# Mutating a minibinder against an RCK N-terminal domain-containing protein

The target is an RCK N-terminal domain-containing protein from Endomicrobiia.

Target sequence: MKKKQFAIIGLGTFGYNVAVELVKKDIQVLAIDNDSEAVNRISRFVTQALVADATDEKVMEDAGVAYCDSVVISIGGNIETSILSTLIVKELGVKNVIVKSSSRWHSKVVAKLGVDTVVYPEFEMAKNL

Starting binder sequence: MTEELDGRTYLTTEFTVKAANGNEYIFSMLVAEDNPAALENADDILEVRQKVAEKYVKEKEAQ

The two are predicted to dock like this:
């Protein structure tokens, strides 16, 4: 039986931990970030790790993103980059695109692009609110 | 449970992680109901999401 393959684009705290937990489930992981330190830190734990610009369609295609069963986009700090990467991944034909949303507005935009799974940021609800 | 986001219907999954200090953190995930690949992978993604959420809450409380 063919193993599932995920790409994780964005290796901040969320993306890094998602990648590690996916490997524990015997899922092949392609990890991508434009920060060489983030990539170096994870490279021992995943199937492949690559320093790349996620807004460069040819680079994403050459990295094999189109062959992944699912792609998780967890690019923090820059919604424009997250949206551009989302569009690129959708245009590569990935069947299950997962975006960690940074806001309700971010969620609405990626939904228009056809994103299949939206992961919202945590919401803290204190008992006294 | 379903929600509409910009005209598309999503299945909503929520869970809560309760911190020792009494704070509750709500985590949610929307999965498009019309996409078999999303539905097929939803359980694995939810399990991973829960484990990552538990780590996040522990780290936030240590600050």
């Amino acid at each position: 039986m063919k193993k599932k393959q995920f790409a994780i684009i964005g290796l901040g705290t969320f993306g890094y931990n998602v990648a590690v937990e996916l490997v524990k489930k015997d899922i092949q992981v392609l990890a991508i970030d434009n920060d060489s330190e983030a990539v170096n830190r994870i490279s021992r734990f995943v199937t492949q790790a690559l320093v790349a610009d996620a807004t460069d369609e040819k680079v994403m295609e050459d990295a094999g993103v189109a062959y992944c069963d699912s792609v998780v986009i967890s690019i923090g700090g820059n919604i424009e980059t997250s949206i551009l990467s989302t569009l690129i991944v959708k245009e590569l034909g990935v069947k299950n695109v997962i975006v960690k949303s940074s806001s309700r507005w971010h969620s609405k935009v990626v939904a228009k692009l056809g994103v299949d799974t939206v992961v919202y940021p945590e919401f803290e609800m204190a008992k006294n609110l | 449970m379903t929600e509409e986001l910009d005209g598309r219907t999503y299945l909503t999954t929520e869970f809560t992680v309760k911190a020792a200090n009494g704070n509750e953190y709500i985590f949610s995930m929307l999965v498009a109901e019309d996409n078999p690949a999303a539905l097929e992978n939803a359980d694995d993604i939810l399990e991973v999401r829960q484990k990552v959420a538990e780590k996040y809450v522990k780290e936030k409380e240590a600050q």

All structures and outcomes here are a structural model's predictions, plausible but untested by experiment.

## 1. K51R

Q: The starting design is our first parent sequence. Its K51, on the helix, rests against the target's E21. Can you tell me whether K51R is predicted to weaken or strengthen the binder's grip?

A: It weakens the predicted grip, so K51 stays. Arginine keeps the contact and adds a salt bridge to E21, which looks favorable, so the contacts do not explain the loss.

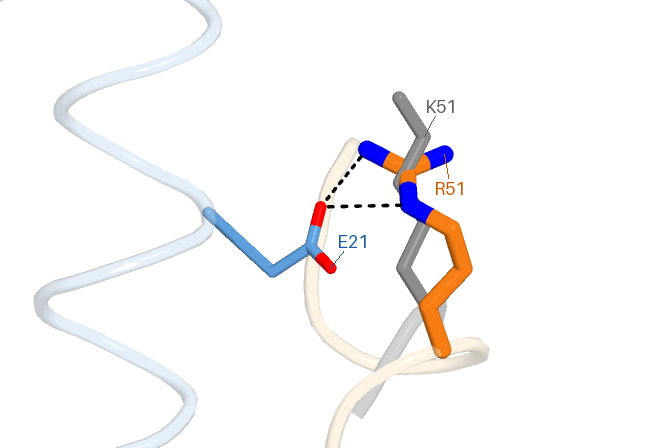
K51R beside target E21, with the old side chain in gray, the new one in orange and the target residue in blue. Only one of the repeated predictions is pictured each time, with dashes for its possible hydrogen bonds; a bond that most other predictions lack is treated as absent in the text.

## 2. N35S

Q: The binder's loop residue N35 lies against target D116 and hydrogen-bonds to it and to the backbone of target K95. How is the N35S mutant expected to bind compared with the parent sequence?

A: It is expected to bind more tightly, and N35S is carried forward. Serine keeps the D116 interactions but gives up the K95 bond. Nearby, binder A37 gains contact with target N96, and binder A38 with D116. The shorter side chain may let the start of the helix settle closer.

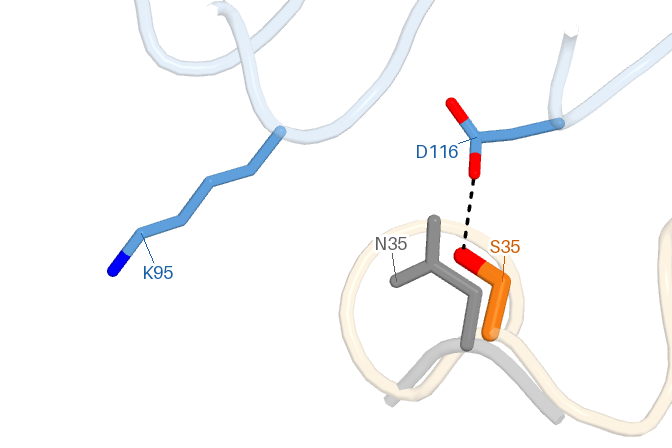
N35S with target residues K95 and D116.

## 3. R49F and A53M

Q: On the binder's helix, R49 touches target F14 and V119 and hydrogen-bonds to the backbone of target Y120, while A53 has no lasting contact. What is your verdict on R49F with A53M: tighter, looser or the same?

A: Tighter, by prediction, and both mutations join the parent sequence. F49 meets target V18, V72, K100 and V119, and M53 reaches target F14 and K100. This largely nonpolar patch probably prefers hydrophobic side chains to a charged one, even though binder residues 23 to 25 lose contacts with target E124 and M125. Neither mutation can be credited alone.

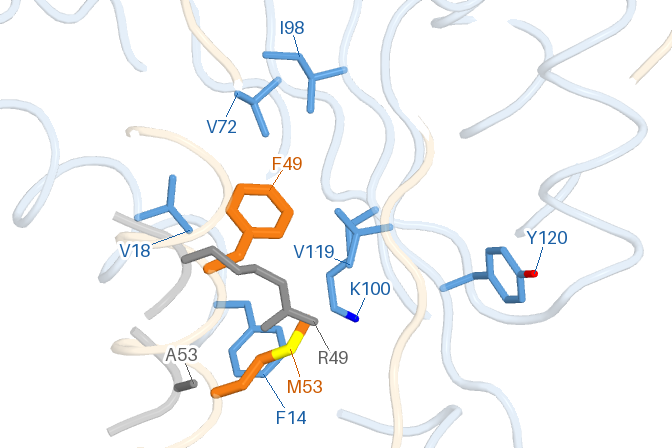
R49F and A53M among target residues F14, V18, V72, I98, K100, V119 and Y120.

## 4. E3D and F49L

Q: Binder E3 forms a salt bridge with target R104, and binder F49 sits against target V18, V72, K100 and V119. Would E3D with F49L hurt the grip?

A: Yes, predicted binding weakens, and neither is kept. D3 preserves the salt bridge, while L49 touches only target F14 and V119. Leucine may fill the patch less well than phenylalanine, though E3D could share the blame.

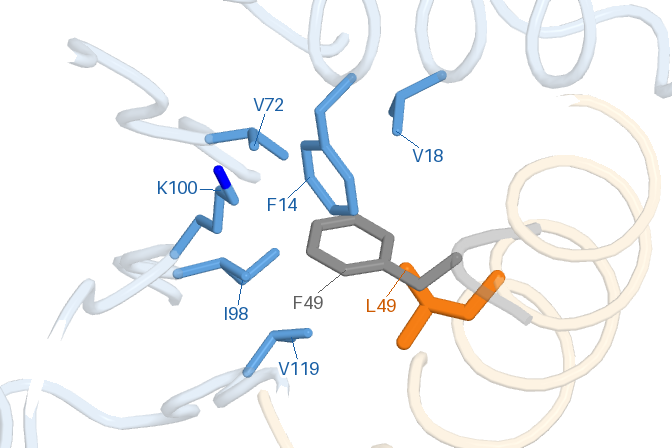
F49L with target residues F14, V18, V72, I98, K100 and V119.

## 5. K60Y

Q: K60, late in the binder's helix, makes no consistent contact with the target. What does K60Y do to the strength of the complex?

A: Nothing notable in the model, so the parent sequence stands. Tyrosine finds no stable partner either, and the contacts gained and lost elsewhere may roughly cancel.

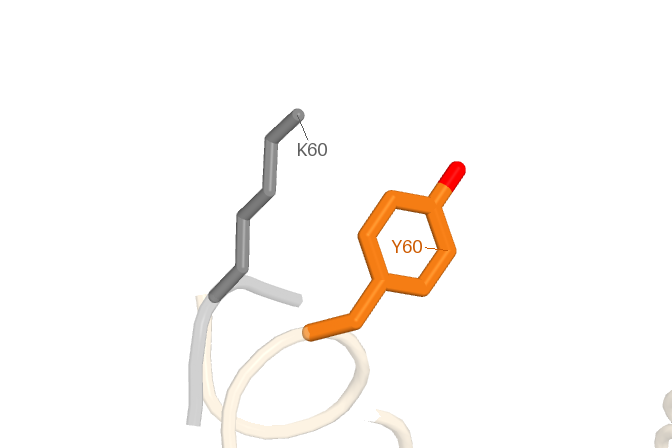
K60Y, with no target residue near enough to be drawn.

## 6. Y56L

Q: The binder's helical Y56 leans on target T13 and L129. Would you say Y56L weakens or strengthens the grip?

A: It strengthens the computed grip, and Y56L is adopted. Leucine retains T13 and lets go of L129. Elsewhere, binder Y10 gains target A111, while binder K51 loses a salt bridge to target E21. A smaller nonpolar side chain may fit more comfortably, but the contacts offer no clear explanation.

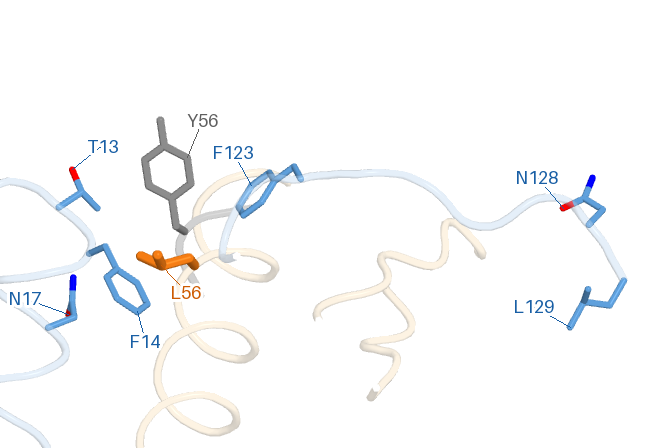
Y56L with target residues T13, F14, N17, F123, N128 and L129.

## 7. I26P and S28E

Q: In the binder's third strand, I26 touches target A126, and S28 pairs its backbone with that of target Y120. How does the mutant carrying I26P and S28E compare with the parent sequence?

A: It is predicted to bind more weakly and is set aside. P26 contacts target E122 and F123, with a backbone hydrogen bond to E122. E28 keeps the Y120 pairing but brings its negative charge close to E122. Proline could strain the strand, or the acids could repel; this mutant cannot separate the two.

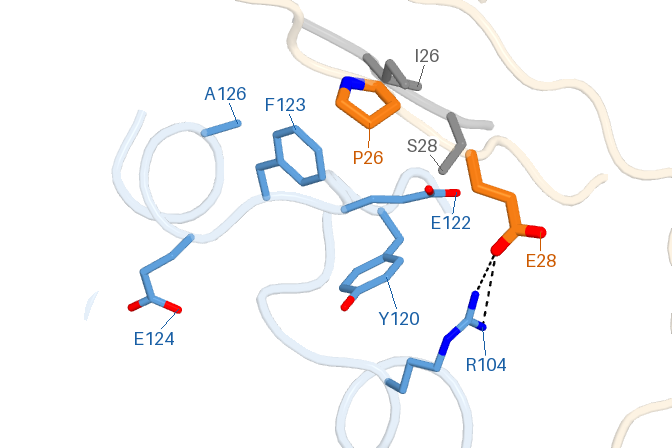
I26P and S28E with target residues R104, Y120, E122, F123, E124 and A126.

## 8. F27Y, S35I and V48A

Q: Binder F27 touches target P121 and F123, binder S35 hydrogen-bonds to target D116, and binder V48 nestles against target V18, E21 and L22. Your verdict on F27Y, S35I and V48A together: tighter, looser or the same?

A: Far looser in the prediction, and all are discarded. Y27 trades F123 for target Y120, I35 touches D116 without the hydrogen bond, and A48 reaches only L22. Losing both a polar anchor and hydrophobic bulk is a plausible cause, though the individual costs are unknown.

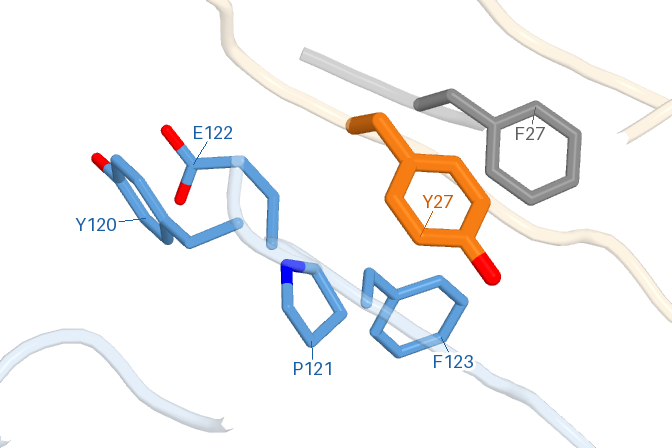
F27Y with target residues Y120, P121, E122 and F123.

## 9. S28E

Q: Binder S28 holds target Y120 through a backbone hydrogen bond. Would S28E alone hurt the grip?

A: No, binding is expected to hold steady, and the parent sequence is unchanged. The bond survives, as it does not involve the side chain. Since mutant 7 has the same parent sequence, its loss now points to I26P, alone or in combination with the glutamate.

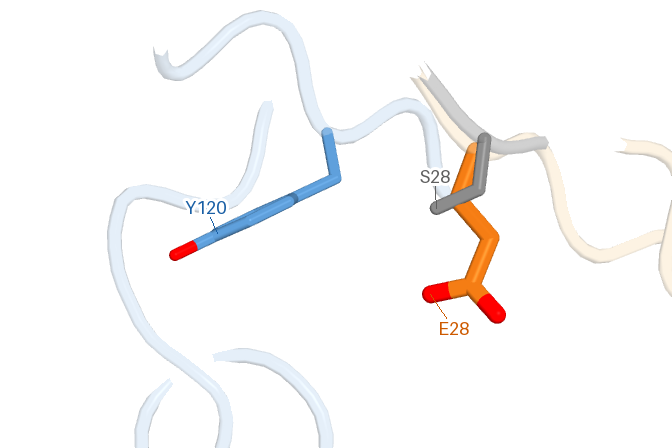
S28E beside target Y120.

## 10. V52N

Q: V52, on the binder's helix, lies against F14, N17 and V18 of a target helix. What does V52N do to the strength of the complex?

A: It weakens the modelled complex, so valine stays. Asparagine touches the same residues, but binder K55 loses a hydrogen bond to N17. A polar amide probably gives up water for little return beside F14 and V18.

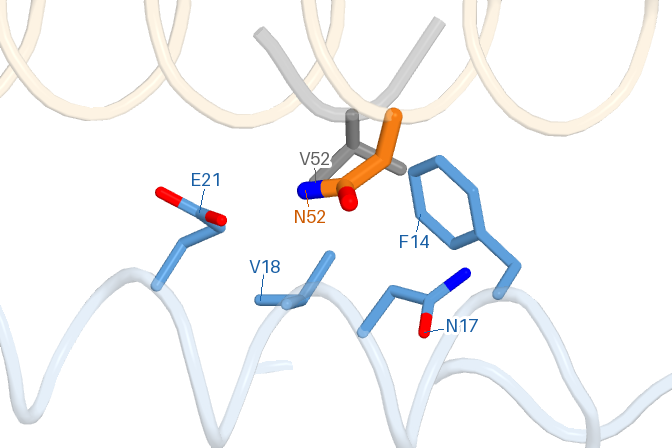
V52N with target residues F14, N17, V18 and E21.

## 11. E40R and K51P

Q: On the binder's helix, E40 only grazes target K4, and K51 rests on target E21. Do E40R and K51P together weaken or strengthen the grip?

A: They weaken the predicted grip and are dropped. R40 finds no lasting partner, P51 still touches E21, and binder N41 loses its hydrogen bond to K4. Proline lacks the backbone NH that a helix relies on, making it a likely culprit, although arginine near the positive K4 may also be unfavorable.

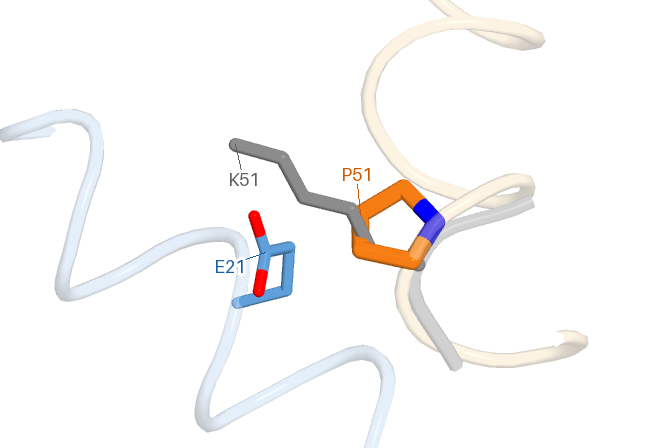
K51P beside target E21.

## 12. D6G, A19G and I45L

Q: In the binder, loop residue D6 forms a salt bridge with target K112, strand residue A19 has no regular target contact, and helical I45 touches target F6 and I98. How does a mutant with D6G, A19G and I45L bind relative to the parent sequence?

A: More tightly, the model predicts, and all three are carried forward. G6 merely brushes target K108, A111 and K112, G19 remains without a partner, and L45 keeps F6 and I98. Leucine may fit better, or glycine may relax the loop, but the contacts do not settle it. The salt bridge appears dispensable in this combination.

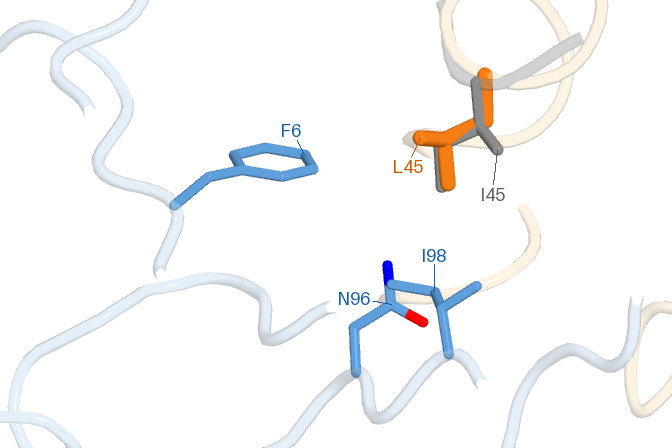
I45L with target residues F6, N96 and I98.

## 13. S28E

Q: In the current parent sequence, S28 touches target Y120, pairs with its backbone and hydrogen-bonds to target E122. What is the verdict on S28E here: tighter, looser or the same?

A: The same, by prediction, so the parent sequence stands. Glutamate keeps the Y120 interactions and loses the E122 bond, suggesting that this bond contributes little.

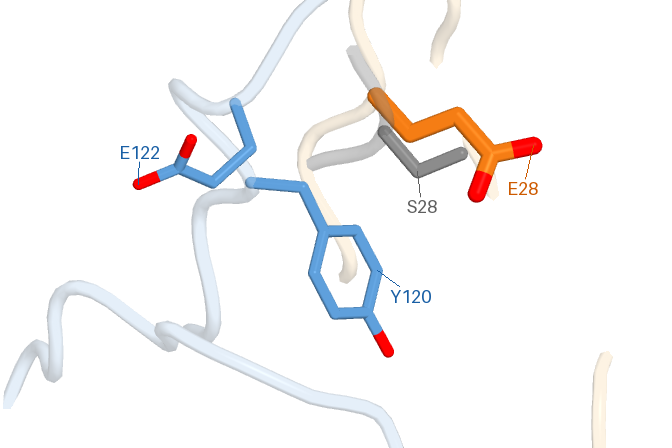
S28E with target residues Y120 and E122.

## 14. S28E and K60Y

Q: Binder S28 engages target Y120 and E122, and binder K60 now touches target L129. Would S28E with K60Y hurt the grip?

A: No, it improves the predicted grip, and both enter the parent sequence. E28 keeps only its backbone bond, while Y60 lies against target F123 and M125, and binder M53 also gains F123. Because S28E alone is neutral on the same parent sequence, tyrosine covering these nonpolar residues probably supplies the gain. Yet K60Y is neutral in mutant 5, so its benefit seems to need E28 or the mutations adopted in between.

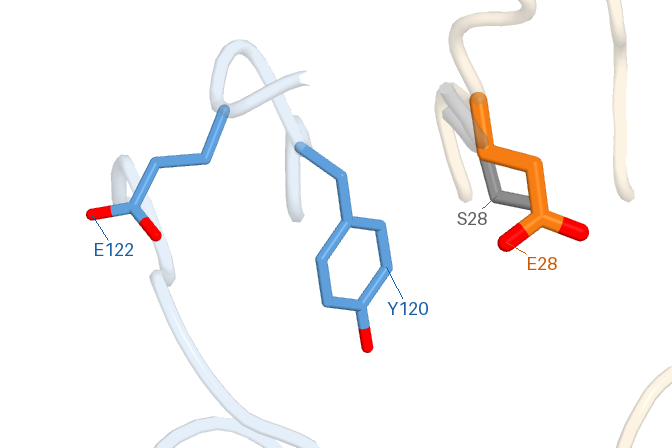
S28E near target residues Y120 and E122.

## 15. E28T and M53G

Q: Binder E28 pairs with the backbone of target Y120, and binder M53 contacts target F14, P121 and F123. What do E28T and M53G do to the strength of the complex?

A: Nothing notable is predicted, and neither is kept. T28 retains the pairing and also rests against Y120, while G53 loses the methionine's contacts. Threonine suits strands and may offset that loss, helped by new contacts between binder I26 and target E122. Alternatively, M53 may matter less than its contacts suggest.

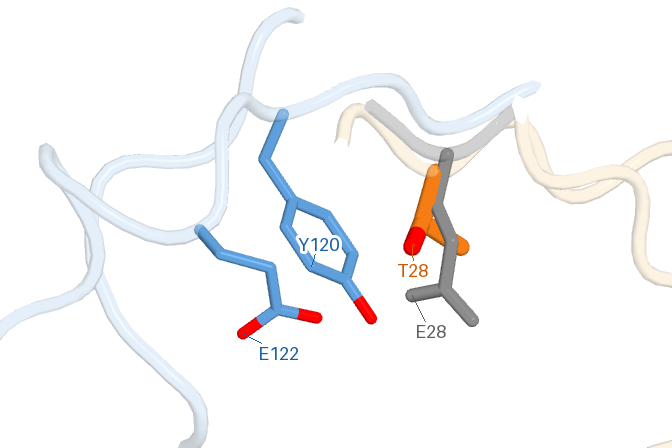
E28T with target residues Y120 and E122.

## 16. K51L

Q: Binder K51 still lies against target E21. Can you say whether K51L weakens or strengthens the grip?

A: Neither: the computed grip is essentially unchanged, and lysine stays. Leucine touches E21 too, so a positive charge seems unnecessary here.

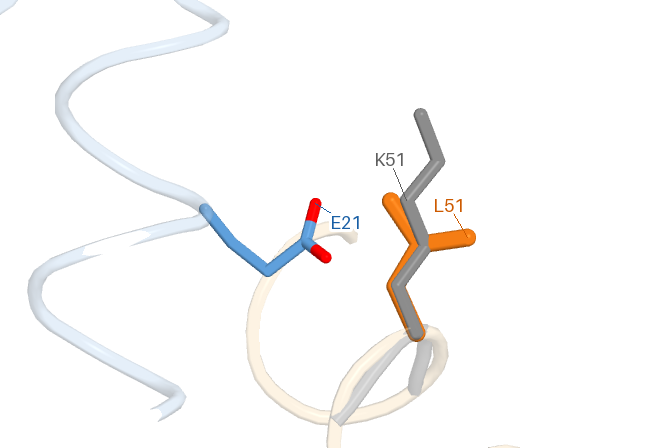
K51L beside target E21.

## 17. A32H, V48W and L56M

Q: Binder A32 pairs with the backbone of target D116, binder V48 touches target V18, E21 and L22, and binder L56 meets target T13 and F14. How does the mutant with A32H, V48W and L56M compare with the parent sequence?

A: It is predicted to bind far more weakly and is rejected. H32 keeps its pairing, M56 adds target L129, and W48 leaves E21 while reaching target F6 and K25. The binder shifts on the target, and its R8 loses bonds to target V115 and D116. Tryptophan may be too bulky for this spot, though the other mutations could contribute.

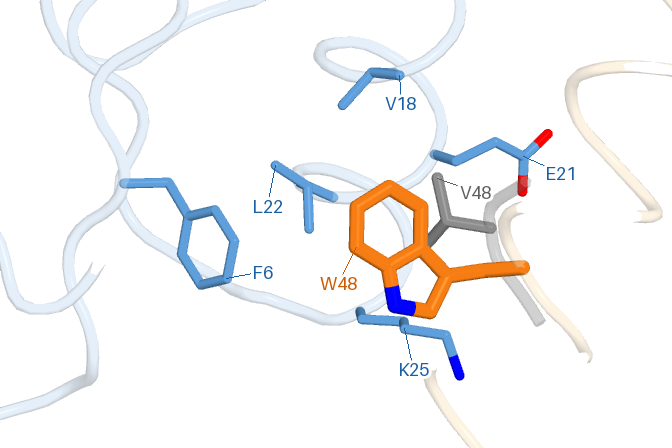
V48W with target residues F6, V18, E21, L22 and K25.

## The resulting design and what the target wants

The best design is mutant 14, which carries D6G, A19G, S28E, N35S, I45L, R49F, A53M, Y56L and K60Y. It is predicted to bind far better than the starting design, with a confidently modelled interface.

Final binder sequence: MTEELGGRTYLTTEFTVKGANGNEYIFEMLVAEDSPAALENADDLLEVFQKVMEKLVKEYEAQ

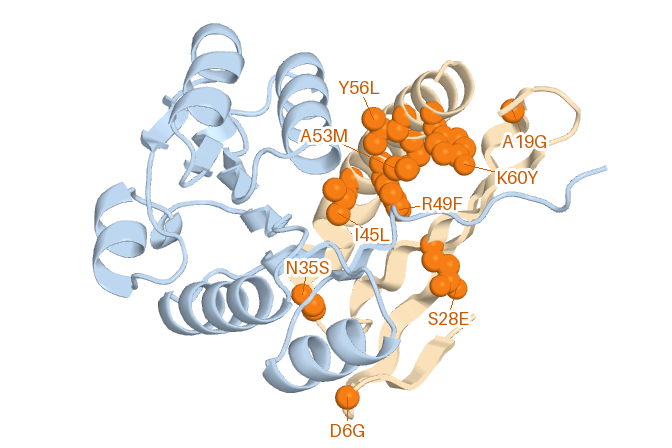
The final complex, with the target in pale blue, the binder in pale orange and side chains that differ from the start as orange spheres.

The predictions favor a binder strand whose positions 28, 30 and 32 pair with the backbones of target Y120, V118 and D116. Position 28 accepts serine or glutamate, and apparently threonine. Around target D116, the favored arrangement has a small hydrogen-bonding serine at binder position 35 and a salt bridge from binder R8.

They also favor a hydrophobic face on the binder's helix: leucine at 45, valine at 48 and 52, phenylalanine at 49 and leucine at 56, covering target F14, V18, L22, I98 and V119. Binder M53 extends this face but may be replaceable, and tyrosine at 60 seems to help when it reaches target F123 and M125. The preferences at 45, 48 and 49 are less certain because they come from combined mutations.

The predictions argue against proline in the binder's pairing strand or helix, a polar residue at 52, and probably a much smaller or larger residue at 48. An extra salt bridge, as arginine makes at 51, is no guarantee of tighter predicted binding.